# A helical minibinder against a flavobacterial arginyl-tRNA synthetase

A histidine on a β-strand of the target, able both to pack against nonpolar groups and to form hydrogen bonds, gives this site its mixed character. Around it lie a second histidine, several serines and an arginine. The target is arginyl-tRNA synthetase from Flavobacteriia, possibly a single domain of it, and the binder has 65 residues.

Target sequence: MIINTTYTDKEAARLIDTHLGESFSLMQRIKLKGIGSKRMIINDVSPKLKQYLNTVDDLSYGSIELRPKGILIHIHKKLTSFSWIVPYHKLHIYTSAYFSIHAEGNFIQFKKNKLYKENKAFIEKMKTQKNSVLNITDYYEG

Starting binder: DDEIIDYYYNLMLYYYILIFGLLSKLGDDPDDGELRAIIAAAIAKKDYYQRLYLEAMERKRRANQ

Folding the sequences together gives this model.
């Protein structure tokens, strides 16, 4: 699900909270050493996501926000913002020539340049958070 | 250069993420006037750094033409 988050209003916040849980408390954010990535350059996306990228010869940028039950992928298209809601159980991460996130038949590829490298600690934190949440779920079922 | 652009973008993003967290808290106590003022200030900060970022990006784009 991708929503317009250009205006940070209560409707958007409620929708995000419903799918991914409320944002982490101040204490949790301190323990996590922040919950948002720095910007990364988008190399390519699946066809349904192309509409959220810049349409002229301009670079497109995205960032990632952690939530208790998943992530938000924020795409800023000039003055507009779109956020892709991705629960952890639908989140698939691939790192090869690109840093790629796949969910529900869609994907976003980030370039593995200087901007990506500045996010190494955040990316490891995201992977740890995903595994922790999914392992808790498996533990209860097991 | 690219460092100042990154600085403006990342500050815009910091406040953008902060606003959503604050709005979540406001849902728990919607009559909190102090929290509403904090949210309004965070929105103004996000808009300020967004403007600086977009202006810097436009300057870079024109310089590369």
């Amino acid at each position: 699900m991708i929503i317009n988050t250009t205006y940070t209003d209560k409707e958007a916040a409620r929708l995000i909270d419903t799918h991914l849980g409320e944002s982490f408390s101040l204490m949790q954010r301190i323990k996590l050493k922040g919950i948002g990535s720095k910007r990364m350059i988008i190399n390519d996306v699946s066809p349904k996501l192309k509409q959220y990228l810049n349409t002229v010869d301009d670079l497109s940028y995205g960032s990632i926000e952690l939530r208790p039950k998943g992530i938000l992928i924020h795409i800023h298209k000039k003055l507009t913002s779109f956020s892709w809601i991705v629960p952890y159980h639908k989140l698939h991460i691939y790192t090869s020539a690109y840093f790629s996130i796949h969910a529900e038949g869609n994907f976003i590829q980030f370039k593995k340049n200087k901007l990506y490298k500045e996010n190494k600690a955040f990316i490891e934190k995201m992977k740890t958070q995903k595994n922790s949440v999914l392992n808790i779920t498996d533990y209860y079922e097991g | 250069d690219d460092e100042i652009i990154d600085y403006y973008y990342n500050l815009m993003l910091y406040y953008y993420i902060l606003i959503f967290g604050l709005l979540s808290k406001l849902g728990d106590d919607p009559d909190d006037g102090e929290l509403r003022a904090i949210i309004a200030a965070a929105i103004a900060k996000k808009d300020y750094y967004q403007r600086l970022y977009l202006e810097a990006m436009e300057r870079k784009r024109r310089a590369n033409q």

All structures and effects described here are computational predictions, untested by experiment. Each step mutates the template, meaning the best binder so far.

## Step 1: Tyr16Leu

Tyr16Leu, in the binder's first helix, comes out ahead in the prediction. The tyrosine hydrogen-bonds to target Thr5 and Ser83 and lies against Thr8, His74 and Ser81; leucine keeps only His74. Binder Asn10 loses a hydrogen bond, but binder Tyr9 gains one to target Ser63, and binder Leu13 reaches His74. The smaller side chain may let the helix settle better against the strands. This variant becomes the template.

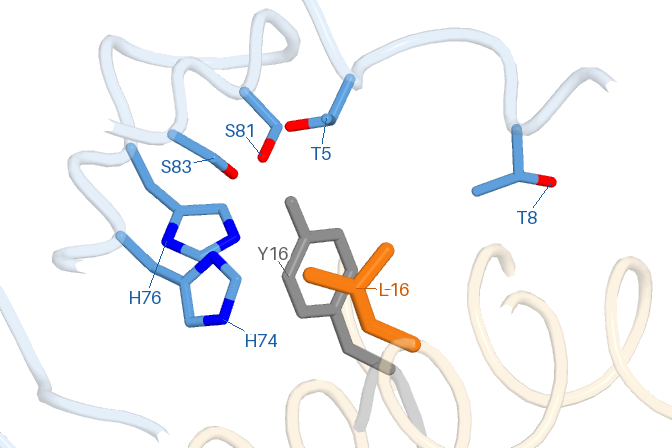
Tyr16Leu, with the old side chain gray, the new one orange, and target residues including Thr5, His74 and Ser83 blue. Throughout, dashed lines are the polar contacts of just the one model drawn; the text goes by what most predictions agree on, which may be fewer bonds.

## Step 2: Leu16Tyr and Ile43Glu

With Leu16Tyr and the second-helix mutation Ile43Glu, predicted affinity decreases. Tyrosine recovers its hydrogen bonds to target Thr5 and Ser83, and glutamate adds one to Thr8, but binder Tyr9 and Leu13 give up their recent gains. The added polar contacts apparently do not compensate, and the template stands.

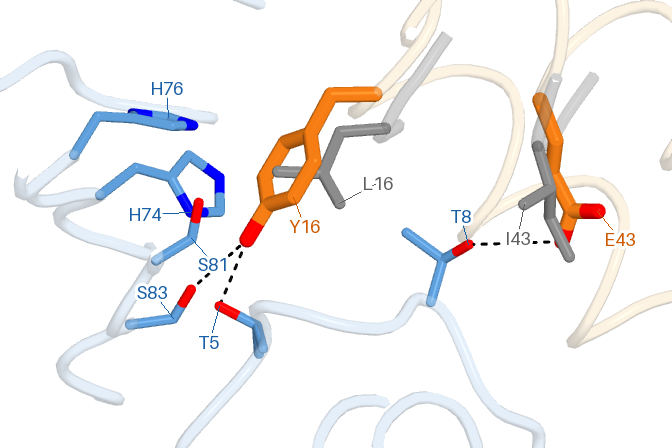
Leu16Tyr and Ile43Glu, with target Thr5, Thr8, His74 and Ser83.

## Step 3: Ile5Met and Asn10Ile

The calculation strongly disfavors Ile5Met with Asn10Ile. In the template, Ile5 rests against target Arg39 and Asn10 grazes target Lys38. The variant cannot be placed reliably, so contacts do not reveal which mutation is responsible.

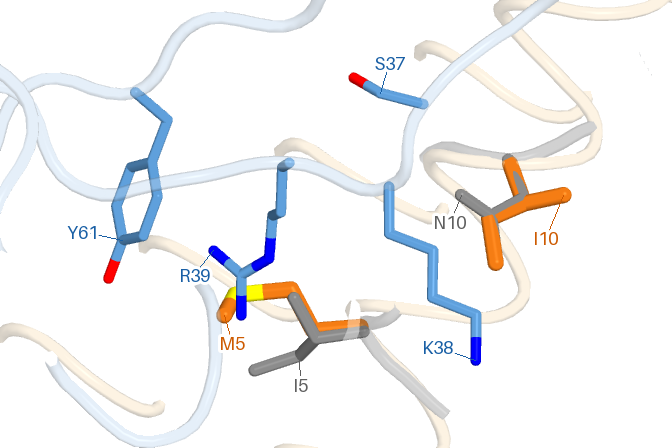
Ile5Met and Asn10Ile overlaid on the template's pose, near target Lys38 and Arg39.

## Step 4: Leu13Ile and Phe20Leu

Together, Leu13Ile and Phe20Leu are predicted to improve binding. Binder residue 13 shifts its packing from target His74 to His76. Leu20 keeps target Thr8 and Ile16 but gives up the phenyl ring's contacts with Thr5, Ala12 and Ala13. Binder Asn10 regains its hydrogen bond to the backbone of target Arg39, which suggests a better-seated helix, although neither mutation can be credited alone. Both enter the template.

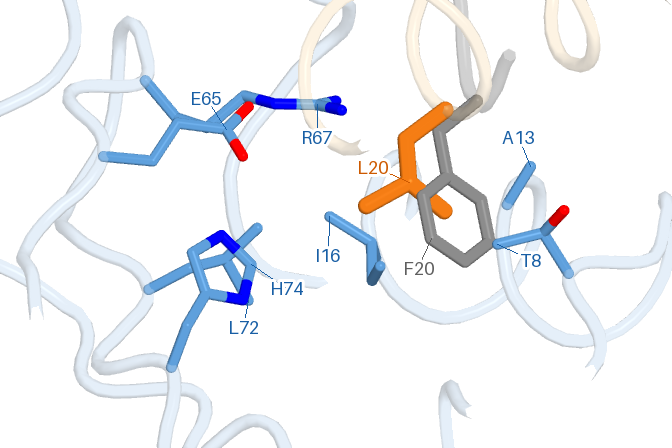
Phe20Leu beside target Thr8, Ala13 and Ile16.

## Step 5: Ile17Ala and Leu23Ala

Ile17Ala and Leu23Ala leave predicted affinity about unchanged. Ala17 keeps target Glu65 but loses Ile35, and Ala23 only skims the patch around target Thr8 and Ala13 that leucine covers. New packing by binder Ile5, Ile13 and Ser24 may offset these losses. The template is retained.

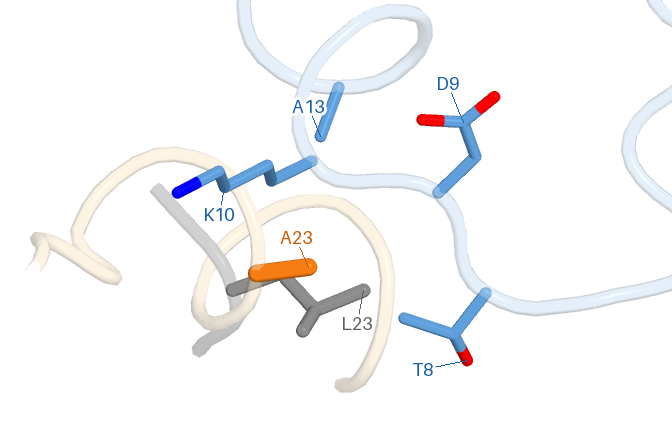
Leu23Ala opposite target Thr8, Asp9, Lys10 and Ala13.

## Step 6: Ile17Thr and Leu54Val

The pair Ile17Thr and Leu54Val finishes roughly level with the template in the prediction. Threonine trades packing against target Ile35 for a hydrogen bond to Glu65, while valine, on the second helix, still meets target Lys78 and Leu79. Binder Tyr9 gains a hydrogen bond as Asn10 loses one. The exchanges seem to balance, and neither mutation is kept.

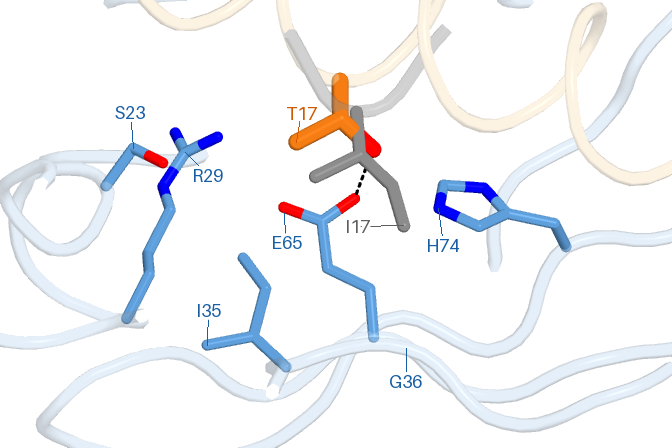
Ile17Thr near target Ile35, Glu65 and His74.

## Step 7: Tyr9Lys and Lys46Asn

Tyr9Lys with Lys46Asn falls far behind in the prediction, and no dependable binding mode emerges. In the template, Tyr9 lies against target Arg39 and Ser63, and Lys46 hydrogen-bonds to the backbone of target Thr6. Replacing a ring with a positive charge beside an arginine is plausibly costly, but the change at position 46 may also contribute.

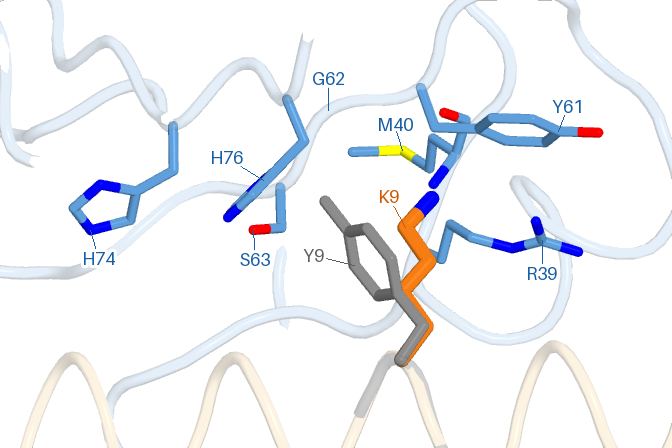
Tyr9Lys superimposed on the template's pose, with target Arg39, Tyr61 and Ser63.

## Step 8: Ile13Trp and Leu26Gln

Predicted affinity decreases sharply with Ile13Trp and Leu26Gln. The template's Ile13 contacts target His76, and its loop residue Leu26 makes a backbone hydrogen bond to target Lys10. Glutamine could offer the same backbone bond, so crowding by tryptophan is the likelier cause, though the variant's position is too uncertain to confirm this.

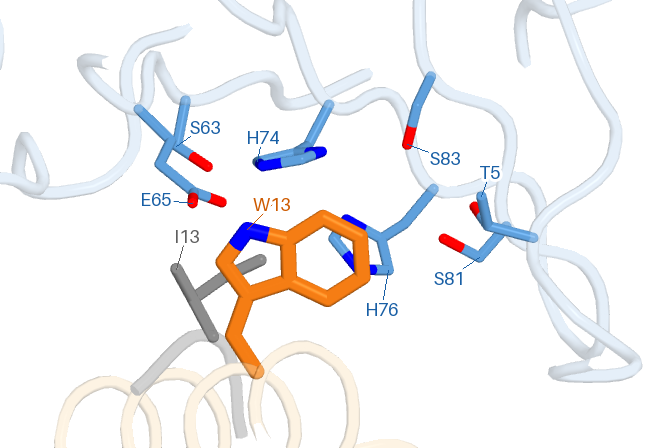
Ile13Trp with target Ser63, His74 and His76.

## Step 9: Leu16Arg

Leu16Arg alone is far inferior by the score. Arginine hydrogen-bonds to target Ser81 and the Thr5 backbone but abandons leucine's packing against His74. As with tyrosine, a longer side chain's polar contacts appear a poor substitute for a compact nonpolar fit.

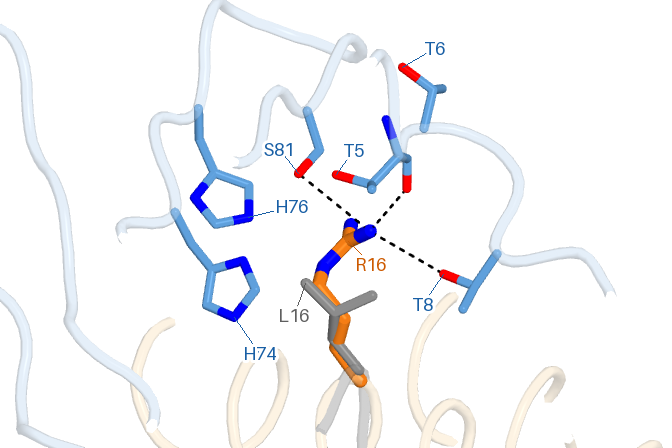
Leu16Arg among target Thr5, His74 and Ser81.

## Step 10: Leu16Tyr and Leu20Phe

Restoring both original rings through Leu16Tyr and Leu20Phe is predicted to impair binding. Tyr16 again hydrogen-bonds to target Thr5, and Phe20 extends to target Thr5, Ala12 and Ala13. These richer contacts do not explain the decline, and both leucines stay.

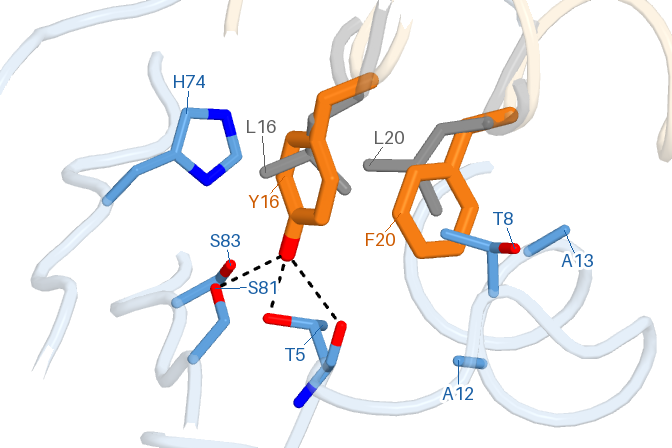
Leu16Tyr and Leu20Phe facing target Thr5, Thr8, Ala13 and His74.

## Step 11: Ile13Asp and Ile43Glu

Ile13Asp combined with Ile43Glu is favored by the calculation. Asp13 preserves isoleucine's packing against target His76 and adds hydrogen bonds to that histidine and Ser63, both natural partners for a carboxylate. Binder Tyr9 shifts from target Ser63 to Tyr61, which binder Met57 releases, and binder Ile17 reaches target His74.

Residue 43 only brushes target Thr8 before and after, so the aspartate is the more plausible source of the gain, though it is not tested alone. Both mutations join the template.

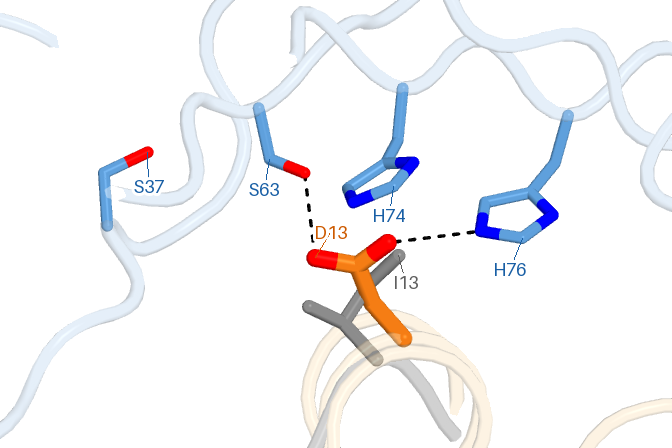
Ile13Asp beside target Ser37, Ser63, His74 and His76.

## Step 12: Leu16Tyr and Leu20Phe

On the new template, Leu16Tyr and Leu20Phe come out far behind in the prediction. The leucines' contacts with target His74, Thr8 and Ile16 give way to a complex with no reliable geometry. Perhaps the hydrogen bonds around binder Asp13 leave less freedom to accommodate bulky rings.

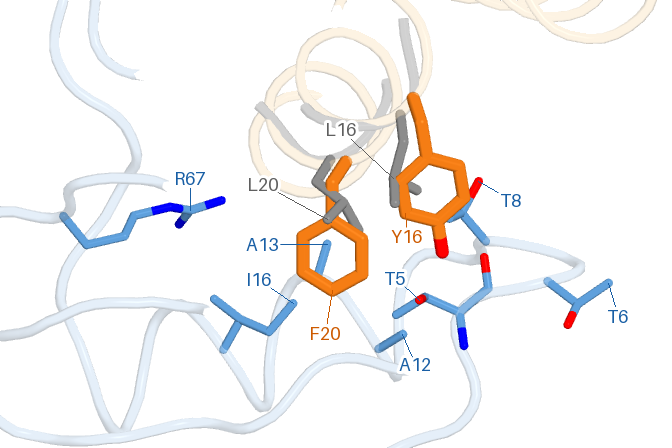
Leu16Tyr and Leu20Phe laid over the template's pose, near target Thr5, Thr8 and Ile16.

## Step 13: Leu16Tyr

By itself, Leu16Tyr is predicted to impair binding severely. With the leucine that rests on target His74 replaced, the binder finds no convincing placement. Tyrosine here is therefore enough to produce a loss like that of the preceding step.

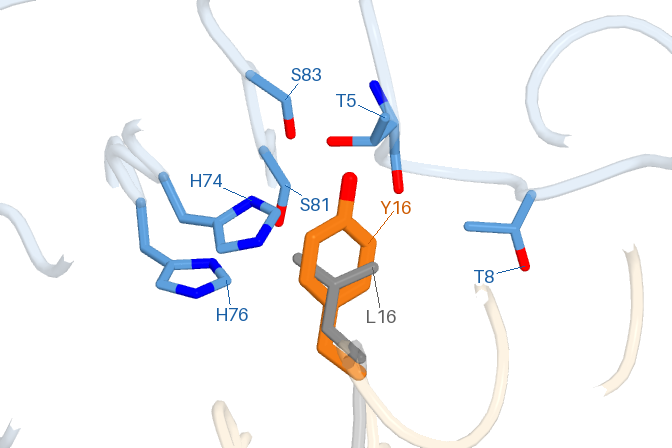
Leu16Tyr overlaid on the template's pose, with target Thr5, His74 and Ser83.

## Step 14: Asp6Asn and Leu20Phe

Asp6Asn with Leu20Phe is heavily disfavored by the calculation. The salt bridge from binder Asp6 to target Arg39 disappears and the binder is modelled in a different pose, with Asn6 against target Thr95 and Phe20 against target His89 and Leu134. Lost charge pairing, added bulk or both could drive the move.

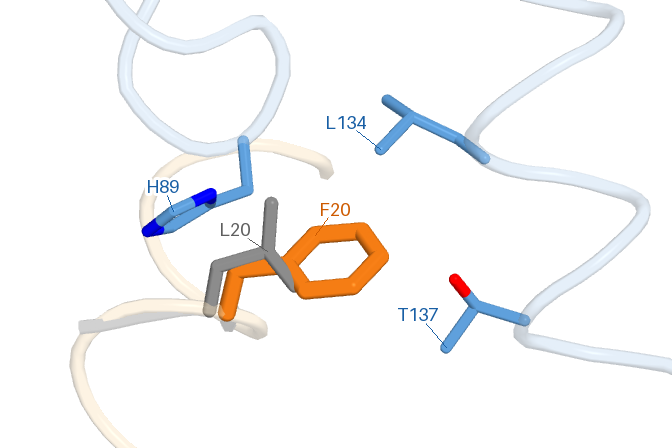
Leu20Phe near target His89, Leu134 and Thr137, with the old binder laid onto the new pose.

## Step 15: Leu18Ala and Leu54Ile

The variant carrying Leu18Ala and Leu54Ile is inferior by the score. Alanine loses a glancing contact with target Arg29, while isoleucine maintains the packing against target Lys78 and Leu79. Such small differences at the interface leave the result unexplained.

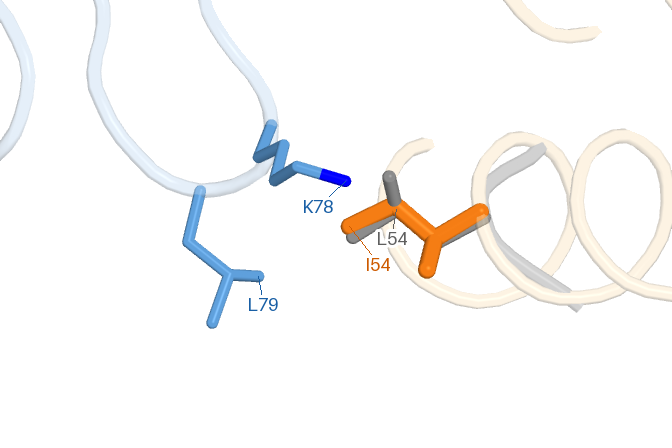
Leu54Ile against target Lys78 and Leu79.

## Step 16: Asp6Asn and Leu16Tyr

Asp6Asn and Leu16Tyr bring a large decrease in predicted affinity. They remove the charge paired with target Arg39 and the leucine on target His74, and no trustworthy pose remains. Since Leu16Tyr is so damaging alone, the cost of Asp6Asn cannot be judged.

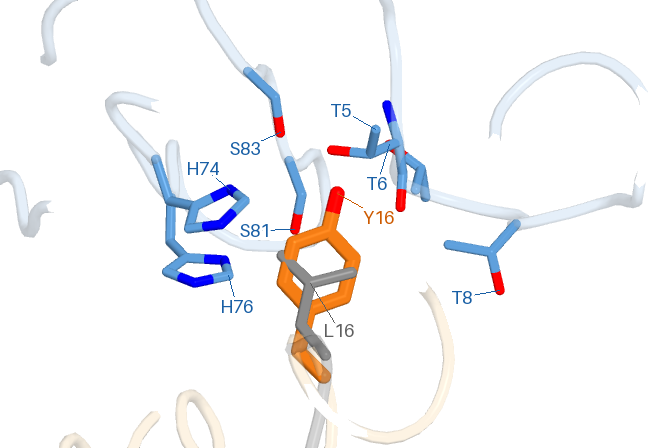
Leu16Tyr placed on the template's pose, beside target Thr5, His74 and His76.

## What the target asks of a binder

The best design is the template from step 11, which is far ahead of the starting binder in the prediction and has a confidently modelled interface. It carries Leu13Asp, Tyr16Leu, Phe20Leu and Ile43Glu.

Final binder: DDEIIDYYYNLMDYYLILILGLLSKLGDDPDDGELRAIIAAAEAKKDYYQRLYLEAMERKRRANQ

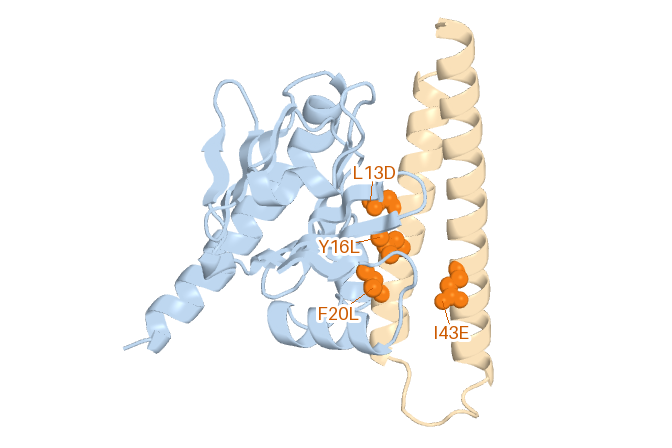
The final complex, with the target pale blue, the binder pale orange, and side chains that differ from the start as orange spheres.

The predictions favor a first helix that begins polar and continues aliphatic. In its polar part, Asp6 pairs with target Arg39, Asn10 hydrogen-bonds to that arginine's backbone, and the Tyr9 ring lies against target Arg39, Tyr61 and His76. A short hydrogen-bond acceptor at position 13 suits target Ser63 and His76.

Farther along, the calculation prefers leucine at position 16, against target His74, and, on less direct evidence, at position 20, against target Thr8 and Ile16. Binder positions 17 and 23 tolerate smaller side chains in the pairs tried. From the second helix, Gln50 and Leu54 engage the target's Lys78–Leu79 loop, and Arg61 forms a salt bridge with target Asp58.

The clearest things to avoid are tyrosine and arginine at binder position 16, despite the hydrogen bonds they can offer. Lysine at 9, tryptophan at 13, phenylalanine at 20, loss of the charge at 6, and the Ile5Met/Asn10Ile and Leu18Ala/Leu54Ile combinations are also suspect, though the predictions disfavor them only as double mutations.